Engineer: The target is a tail fiber assembly protein from Enterobacterales, possibly just one domain of it: MSNFKFSPKTNSFYPESLLEYYEEAGTLPDDLVDVSDEAYSIFSGQPPEGKVRGSKKGKPAWVNIPPLTKEQLQQQAEIQKQSDMDKTNNIIAPLERAVRLGLATKEEQSALTEWETYSVLLSRIDTSEAPNIDWPNPPSL

The starting design is an 89-residue minibinder: MIKYEVKLIIDGKVYSFELSRSEAVLQKQGGWSPDELNNILAKKNGLKISPRLAIKIMAKISEALRKNYYYFEIEVDKDGKVRHRPVSR

In silico complex, binder last:
């Protein structure tokens, strides 16, 4: 008799001694089945590369990690765009100050133009088109 | 690369940790056991929590992941009640 149940719906193992706590939390699934201690030992361990615990025919199994959804790709792109904008603004601020105060070298004047151009192109990225986004390249200097 | 970042606040102390994509995929469905959460907490924070508390926290993690949040904060009050903290977008 195993000490664990398994849910193909959640792909999780449920210790039999803790079922009342899952019920209290409102997260106890309605499809619990018995699993052997051997299955628990195998599938509660470290997954193979590129795999996650899932189920096949109602039993635990290693399955491929699903690809990102369109929504997830769009959110990933939005996070990336905001991060790149913030970094770019931090680079532009001292260059802009140096140019405005007449203290910039010729190289700093060129760098400001390049970074401001990149900032404009970046601001125009439409993240709803992820993953088909043509990201501008930052200046390398 | 998407980072799943979680802040767990217990008795005013903040524990930050990240989730791998495989961890997040599994828990979106509610797939962790209490031992799996405690392994994650021990790895970066040296923290171990009771199974009852772990189950409550895992429920809140699943709720955030189903809403496609990649950053969220979970607070445990002195009575053991678990809730999301308001965070910006």
């Amino acid at each position: 008799m195993s000490n664990f149940k398994f849910s193909p719906k959640t792909n999780s193992f449920y210790p039999e001694s803790l079922l009342e706590y899952y019920e209290e939390a409102g997260t106890l699934p309605d499809d619990l089945v018995d699993v052997s201690d051997e299955a628990y030992s195998i599938f509660s361990g470290q997954p193979p590369e590129g795999k996650v615990r899932g189920s096949k025919k109602g039993k635990p199994a290693w399955v491929n990690i699903p690809p990102l959804t369109k929504e997830q790709l769009q959110q990933q792109a939005e996070i990336q765009k905001q991060s790149d904008m913030d970094k770019t603004n931090n680079i532009i601020a001292p260059l802009e100050r140096a140019v405005r105060l007449g203290l910039a070298t010729k190289e700093e004047q060129s760098a400001l133009t390049e970074w401001e151009t990149y900032s404009v192109l970046l601001s125009r990225i439409d993240t709803s088109e992820a993953p088909n986004i043509d990201w501008p390249n930052p200046p390398s200097l | 690369m998407i980072k799943y970042e979680v802040k767990l606040i217990i008795d005013g102390k903040v524990y930050s940790f990240e989730l791998s994509r495989s961890e997040a995929v599994l828990q979106k469905q509610g797939g962790w056991s209490p031992d799996e959460l405690n392994n994650i907490l021990a790895k970066k924070n040296g923290l171990k929590i009771s199974p009852r508390l772990a189950i409550k926290i895992m429920a809140k993690i699943s709720e955030a992941l189903r809403k496609n949040y990649y950053y969220f904060e979970i607070e445990v009050d002195k009575d053991g009640k678990v809730r999301h903290r308001p965070v910006s977008r």

Where does it sit?

Analyst: Every structure and outcome here is a computed prediction, untested by experiment. The binder's first helix lies against target V52, R53, I65, P66 and L68. The following loop hydrogen-bonds to target S12 and R53, and the second helix forms a salt bridge with R53. The third helix meets target L18, Y21, Y22 and E24, while binder I2 and Y70 reach the target helix carrying Q75, Q76 and I79.

Engineer: With that as the working design, what do L26F and E36P do, in the first and second helices?

Analyst: Together they are predicted to impair binding. Binder L26 rests against target V52 and R53, whereas phenylalanine keeps only R53. Proline gives up the salt bridge to R53, and binder G31 and Q29 lose hydrogen bonds. Either swap could be responsible, and neither is kept.

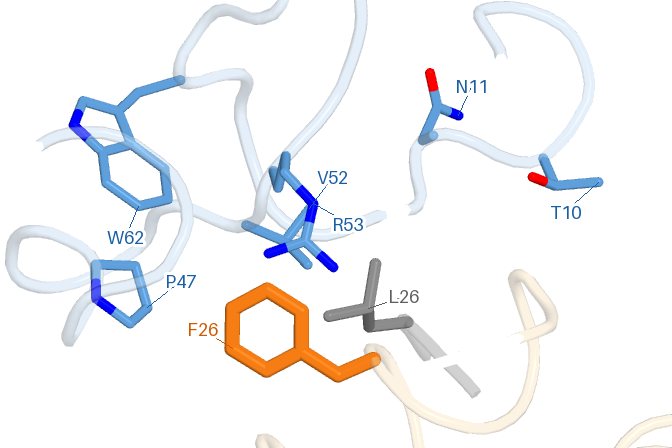
Binder L26F near target V52 and R53, with the old side chain gray, the new one orange and target residues blue. In every panel, a dashed line is a polar contact in that particular model; the text counts only contacts that most of the models share.

Engineer: What about G31Y, in the loop after the first helix, with I55Y in the third helix?

Analyst: Predicted affinity is far lower. In the working design, the G31 backbone bonds to target S12 and R53, and I55 lies against target Y21 and Y22. The variant cannot be placed reliably, so its contacts are unknown. Crowding by either tyrosine is plausible.

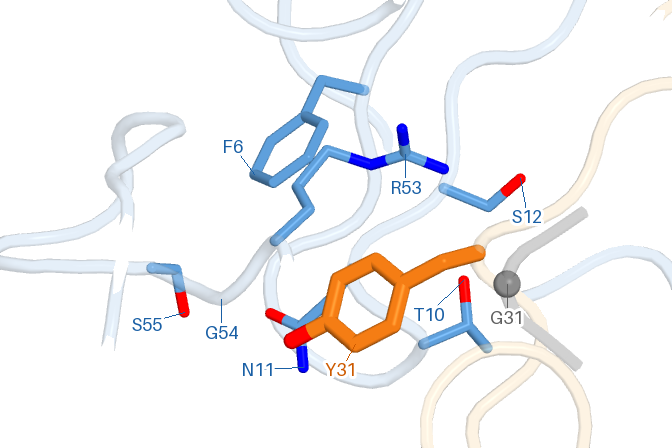
Binder G31Y laid onto the earlier design's pose, near target T10, N11, S12 and R53.

Engineer: And R21E, in the first helix?

Analyst: That is a predicted loss. Arginine lies along target I65 and L68 and donates a hydrogen bond to the backbone of P66. Glutamate retains only I65, presumably because it is shorter and cannot donate that bond.

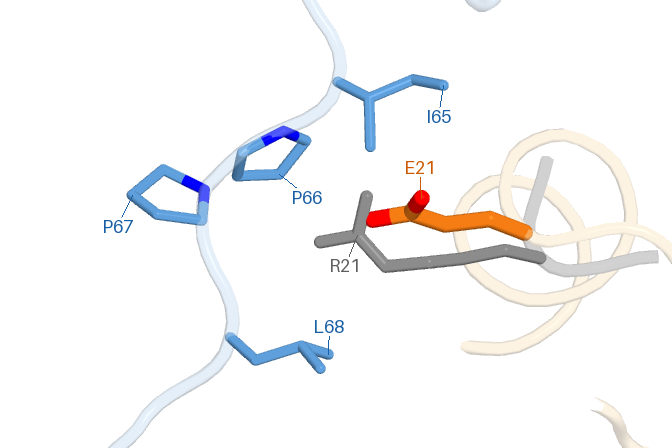
Binder R21E beside target I65, P66, P67 and L68.

Engineer: How does R21K compare with the working design?

Analyst: It is also expected to be a weaker binder. Lysine keeps the positive charge and the contacts with target I65 and L68, but misses the P66 backbone. This suggests that charge and packing are insufficient, and that the hydrogen bond from arginine's broad guanidinium group matters.

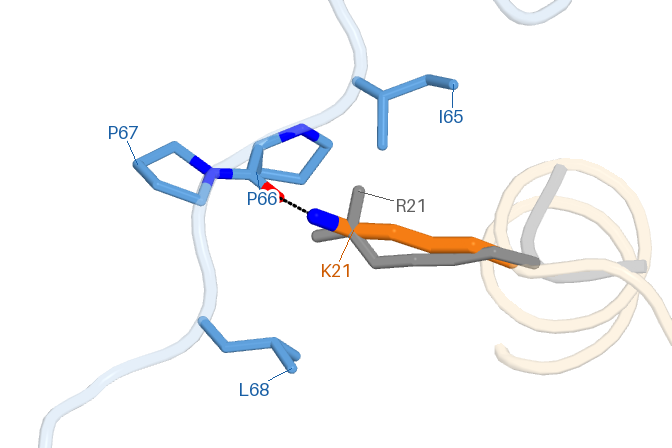
Binder R21K beside target I65, P66, P67 and L68.

Engineer: What happens with G31A?

Analyst: The modelled interface deteriorates. Alanine preserves the backbone bonds to target S12 and R53 and even adds packing against S12, but neighbouring binder W32 loses its backbone bond to S12. Even a methyl group may be enough to disturb a loop lying so close to the target.

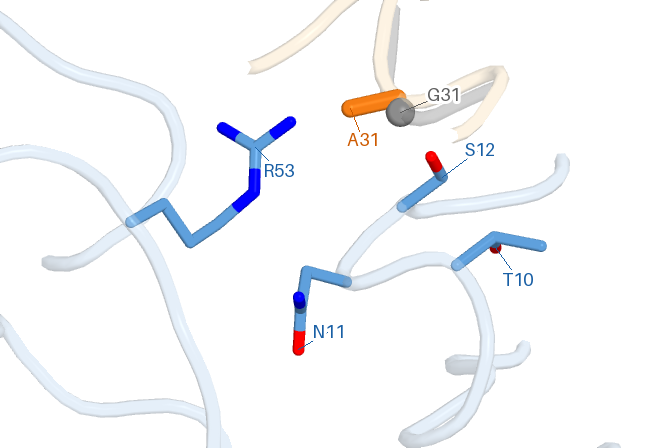
Binder G31A with target T10, N11, S12 and R53.

Engineer: Suppose V25K, in the first helix, is combined with E36I.

Analyst: The predicted loss is large. Binder V25 sits against target V52 and P66, and E36 pairs with target R53, but neither replacement holds a contact. The binder shifts, its L26 leaves V52 and R53, and its R21 loses the bond to P66. Lysine probably suits that nonpolar patch poorly, and isoleucine cannot form a salt bridge, though their effects cannot be separated.

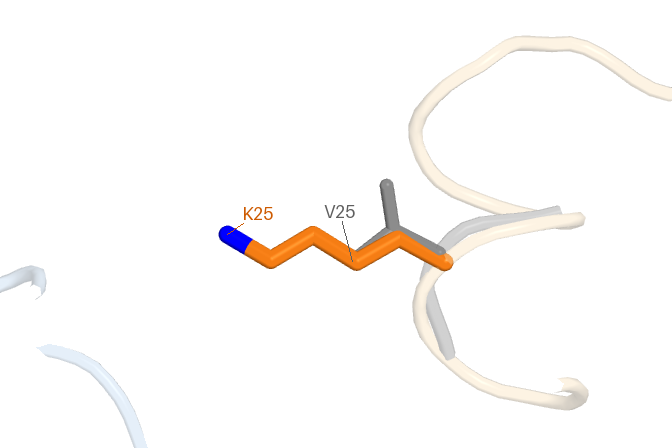
Binder V25K, with the old binder laid onto the new pose and no target residue close enough to draw.

Engineer: What does E36F do by itself?

Analyst: It is predicted to impair binding. The salt bridge to target R53 disappears, the ring finds no lasting partner, and binder W32 loses its bond to target S12. Proline, isoleucine and phenylalanine all remove the acid, and this single swap is the clearest hint that its charge helps.

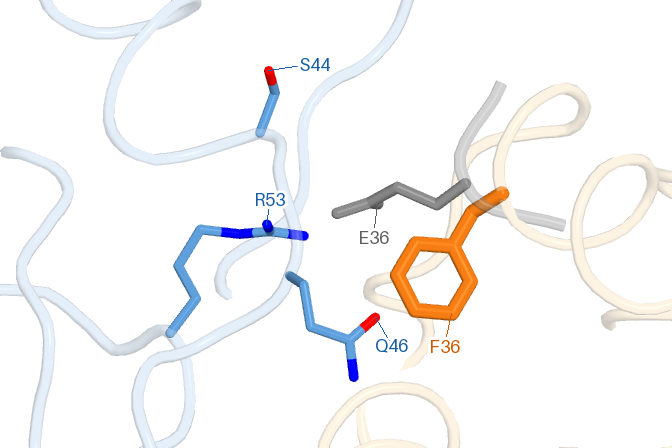
Binder E36F near target S44, Q46 and R53.

Engineer: Back in the loop, how does G31N fare?

Analyst: Predicted affinity is lower. The backbone still bonds to target S12 but lets go of R53, and binder W32 again loses S12. New contacts from binder P34 and I55 to target L18 do not compensate. Taken with alanine and tyrosine, this suggests the loop needs glycine's small size or backbone freedom.

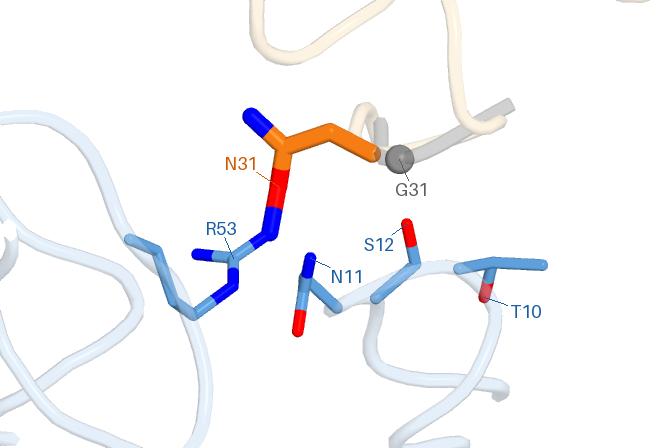
Binder G31N with target T10, N11, S12 and R53.

Engineer: And I55F, in the third helix?

Analyst: Predicted binding is essentially unchanged. Phenylalanine rests on target Y21 and Y22, as isoleucine does. Elsewhere, gains such as a bond from binder S22 to the target K51 backbone may offset contacts lost by binder Q29 and W32. The starting sequence remains the working design.

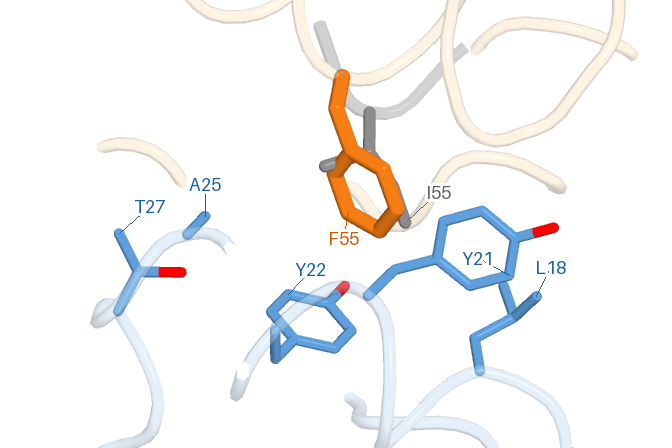
Binder I55F near target L18, Y21 and Y22.

Engineer: What about H84Y, in the fourth strand?

Analyst: That is predicted to improve binding. Neither histidine nor tyrosine makes a lasting target contact, but binder I2 gains packing against target I79 and Q80, and binder Y70 gains a hydrogen bond to target Q76. The effect may be indirect, although the contacts do not show how it arises. H84Y enters the working design.

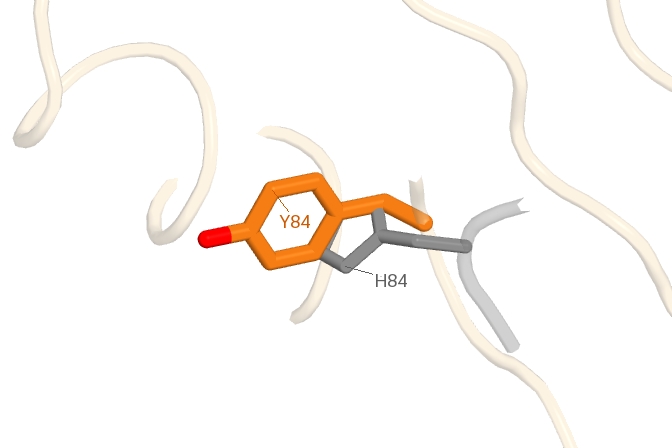
Binder H84Y, with no target residue close enough to draw.

Engineer: How about R21P together with D35A, in the second helix?

Analyst: This variant is expected to be a much weaker binder. Proline loses arginine's hold on target P66 and L68, and may also distort the helix. D35 only grazes target Y40, and alanine has no stable contact. Farther away, binder Y70 separates from target Q76, and binder I2 from target Q80. The result fits the other R21 swaps, but D35A may contribute.

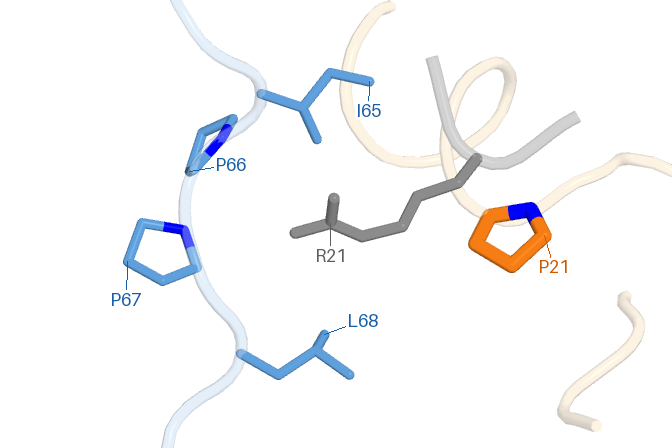
Binder R21P beside target I65, P66, P67 and L68.

Engineer: What does I10L do, in the first strand?

Analyst: Predicted affinity stays about level. Neither of these similar nonpolar side chains engages the target consistently, and the working design keeps isoleucine.

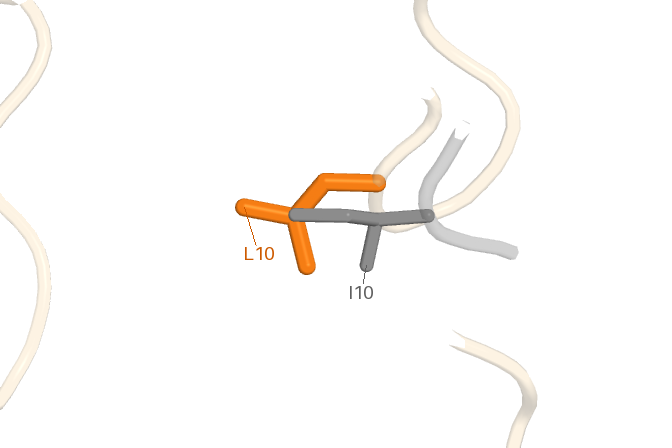
Binder I10L, with no target residue close enough to draw.

Engineer: And the loop swaps G30F and W32I together?

Analyst: The modelled interface deteriorates sharply. G30 merely brushes target T10, S12 and Y14, while phenylalanine leans on target R53. Position 32 loses its backbone bond to S12 and only skims R53, and the bond from binder Y70 to target Q76 also goes. Changing both neighbours of G31 probably reshapes the loop, but neither swap can be singled out.

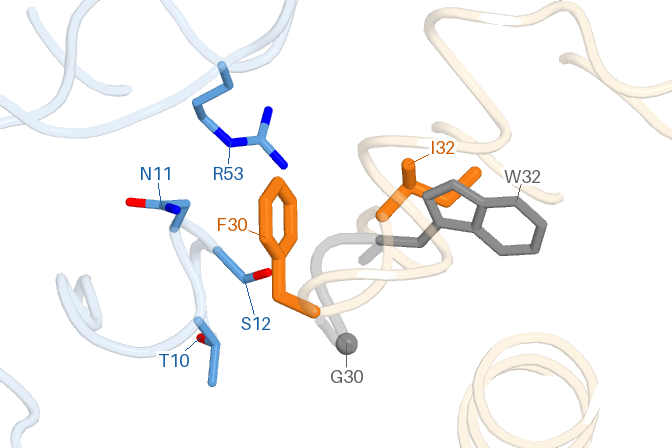
Binder G30F and W32I with target T10, N11, S12 and R53.

Engineer: What comes of N68Y, in the loop before the third strand?

Analyst: It brings a predicted loss. Tyrosine keeps the backbone bond that asparagine makes to target Q75 and adds packing against Q72 and Q75, while binder I2 loses target Q80. These contacts do not clearly explain the outcome, so extra local packing is no guarantee of a gain.

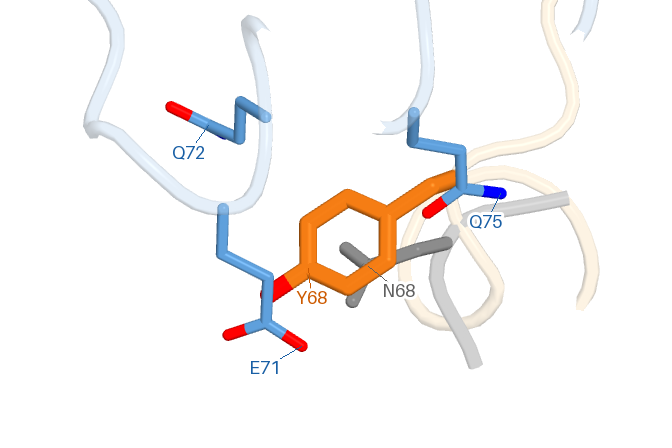
Binder N68Y beside target E71, Q72 and Q75.

Engineer: How do Q29T, in the first helix, and I55A fare together?

Analyst: They are predicted to impair binding. Q29 touches target T10 and bonds to N11, whereas threonine bonds to the T10 backbone. I55 spans target L18, Y21 and Y22 in the working design, but alanine misses L18. Nearby, binder P51 also loses L18, and binder R52 loses its salt bridge to target E24. A small residue may seat the third helix less well, though Q29T could share the blame.

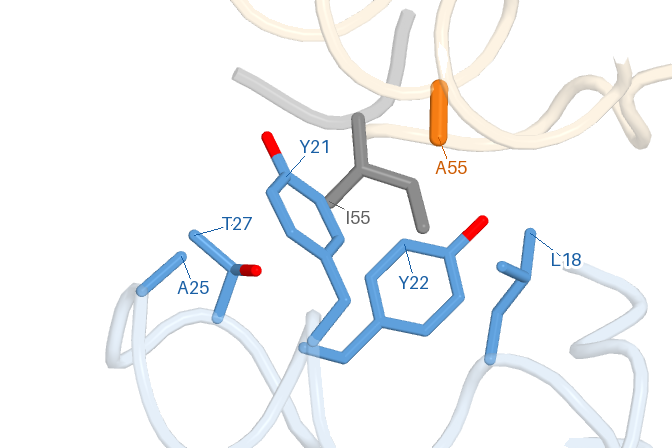
Binder I55A near target L18, Y21 and Y22.

Engineer: What about S33M, in the loop before the second helix?

Analyst: Predicted affinity is higher. Serine makes only glancing contact with target S12, F13, Y22 and Y40, while methionine settles against F13, Y40 and S44. Its long, flexible, nonpolar side chain probably covers aromatic surface that serine can hardly reach. Although binder Q29 slips off target T10, S33M joins H84Y in the working design.

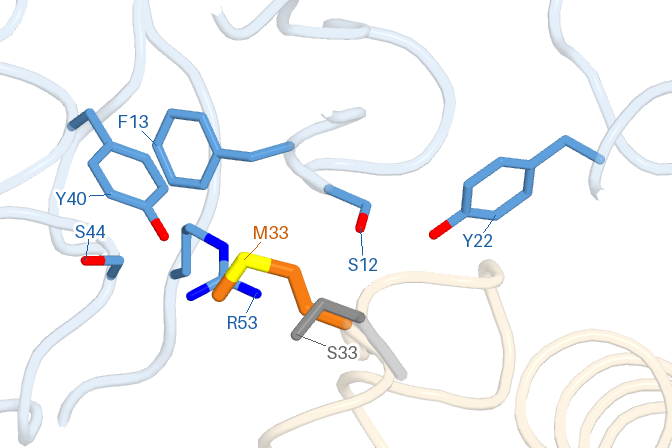
Binder S33M among target S12, F13, Y22, Y40 and S44.

Engineer: And I10L combined with Y71F, in the third strand?

Analyst: This is expected to be a stronger binder, and both swaps are kept. Position 10 still has no lasting target contact, and either ring at 71 lies against target I79. Removing the hydroxyl may suit that nonpolar neighbour, but the contacts show no difference. I10L alone makes little difference in an earlier working design, which points toward Y71F without proving it.

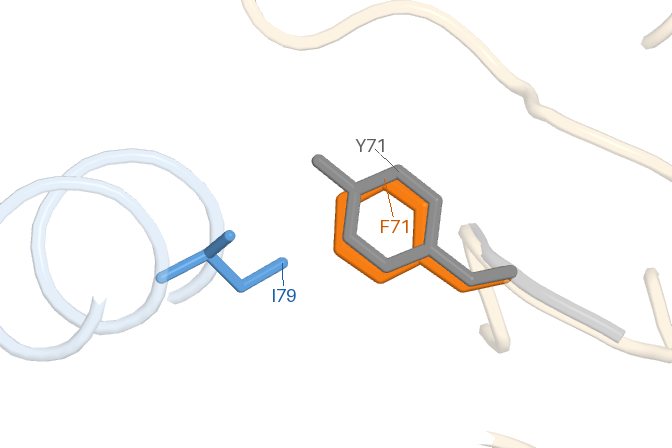
Binder Y71F beside target I79.

Engineer: Which design comes out best overall?

Analyst: The one carrying I10L, S33M, Y71F and H84Y. Its predicted binding is far better than the starting design's, and its interface is modelled with confidence. Its sequence is: MIKYEVKLILDGKVYSFELSRSEAVLQKQGGWMPDELNNILAKKNGLKISPRLAIKIMAKISEALRKNYYFFEIEVDKDGKVRYRPVSR

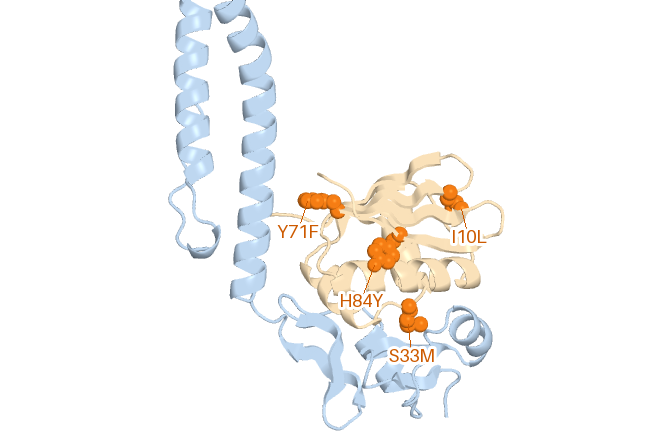
The final complex, with the target pale blue, the binder pale orange and side chains that differ from the start as orange spheres.

Engineer: So what does this target want from a binder?

Analyst: The predictions favor arginine at binder position 21, lying along target I65 and L68 and bonding to the P66 backbone, and glutamate at 36 to pair with target R53. Nonpolar V25 and L26 cover target P66, V52 and R53, though the evidence for them comes from paired swaps. In the binder's loop, glycine is favored at 31, with backbone bonds to target S12 and R53, and methionine at 33, reaching target F13 and S44.

At binder position 55, isoleucine or phenylalanine suits target Y21 and Y22, with binder P51 against target L18 and binder R52 paired with target E24. Binder I2, Y70 and F71 supply aliphatic and aromatic surface around target Q76 and I79. The predictions argue against adding a side chain at 31, replacing R21 even with lysine, putting a nonpolar residue at 36 or tyrosine at 68, and combining phenylalanine at 30 with isoleucine at 32.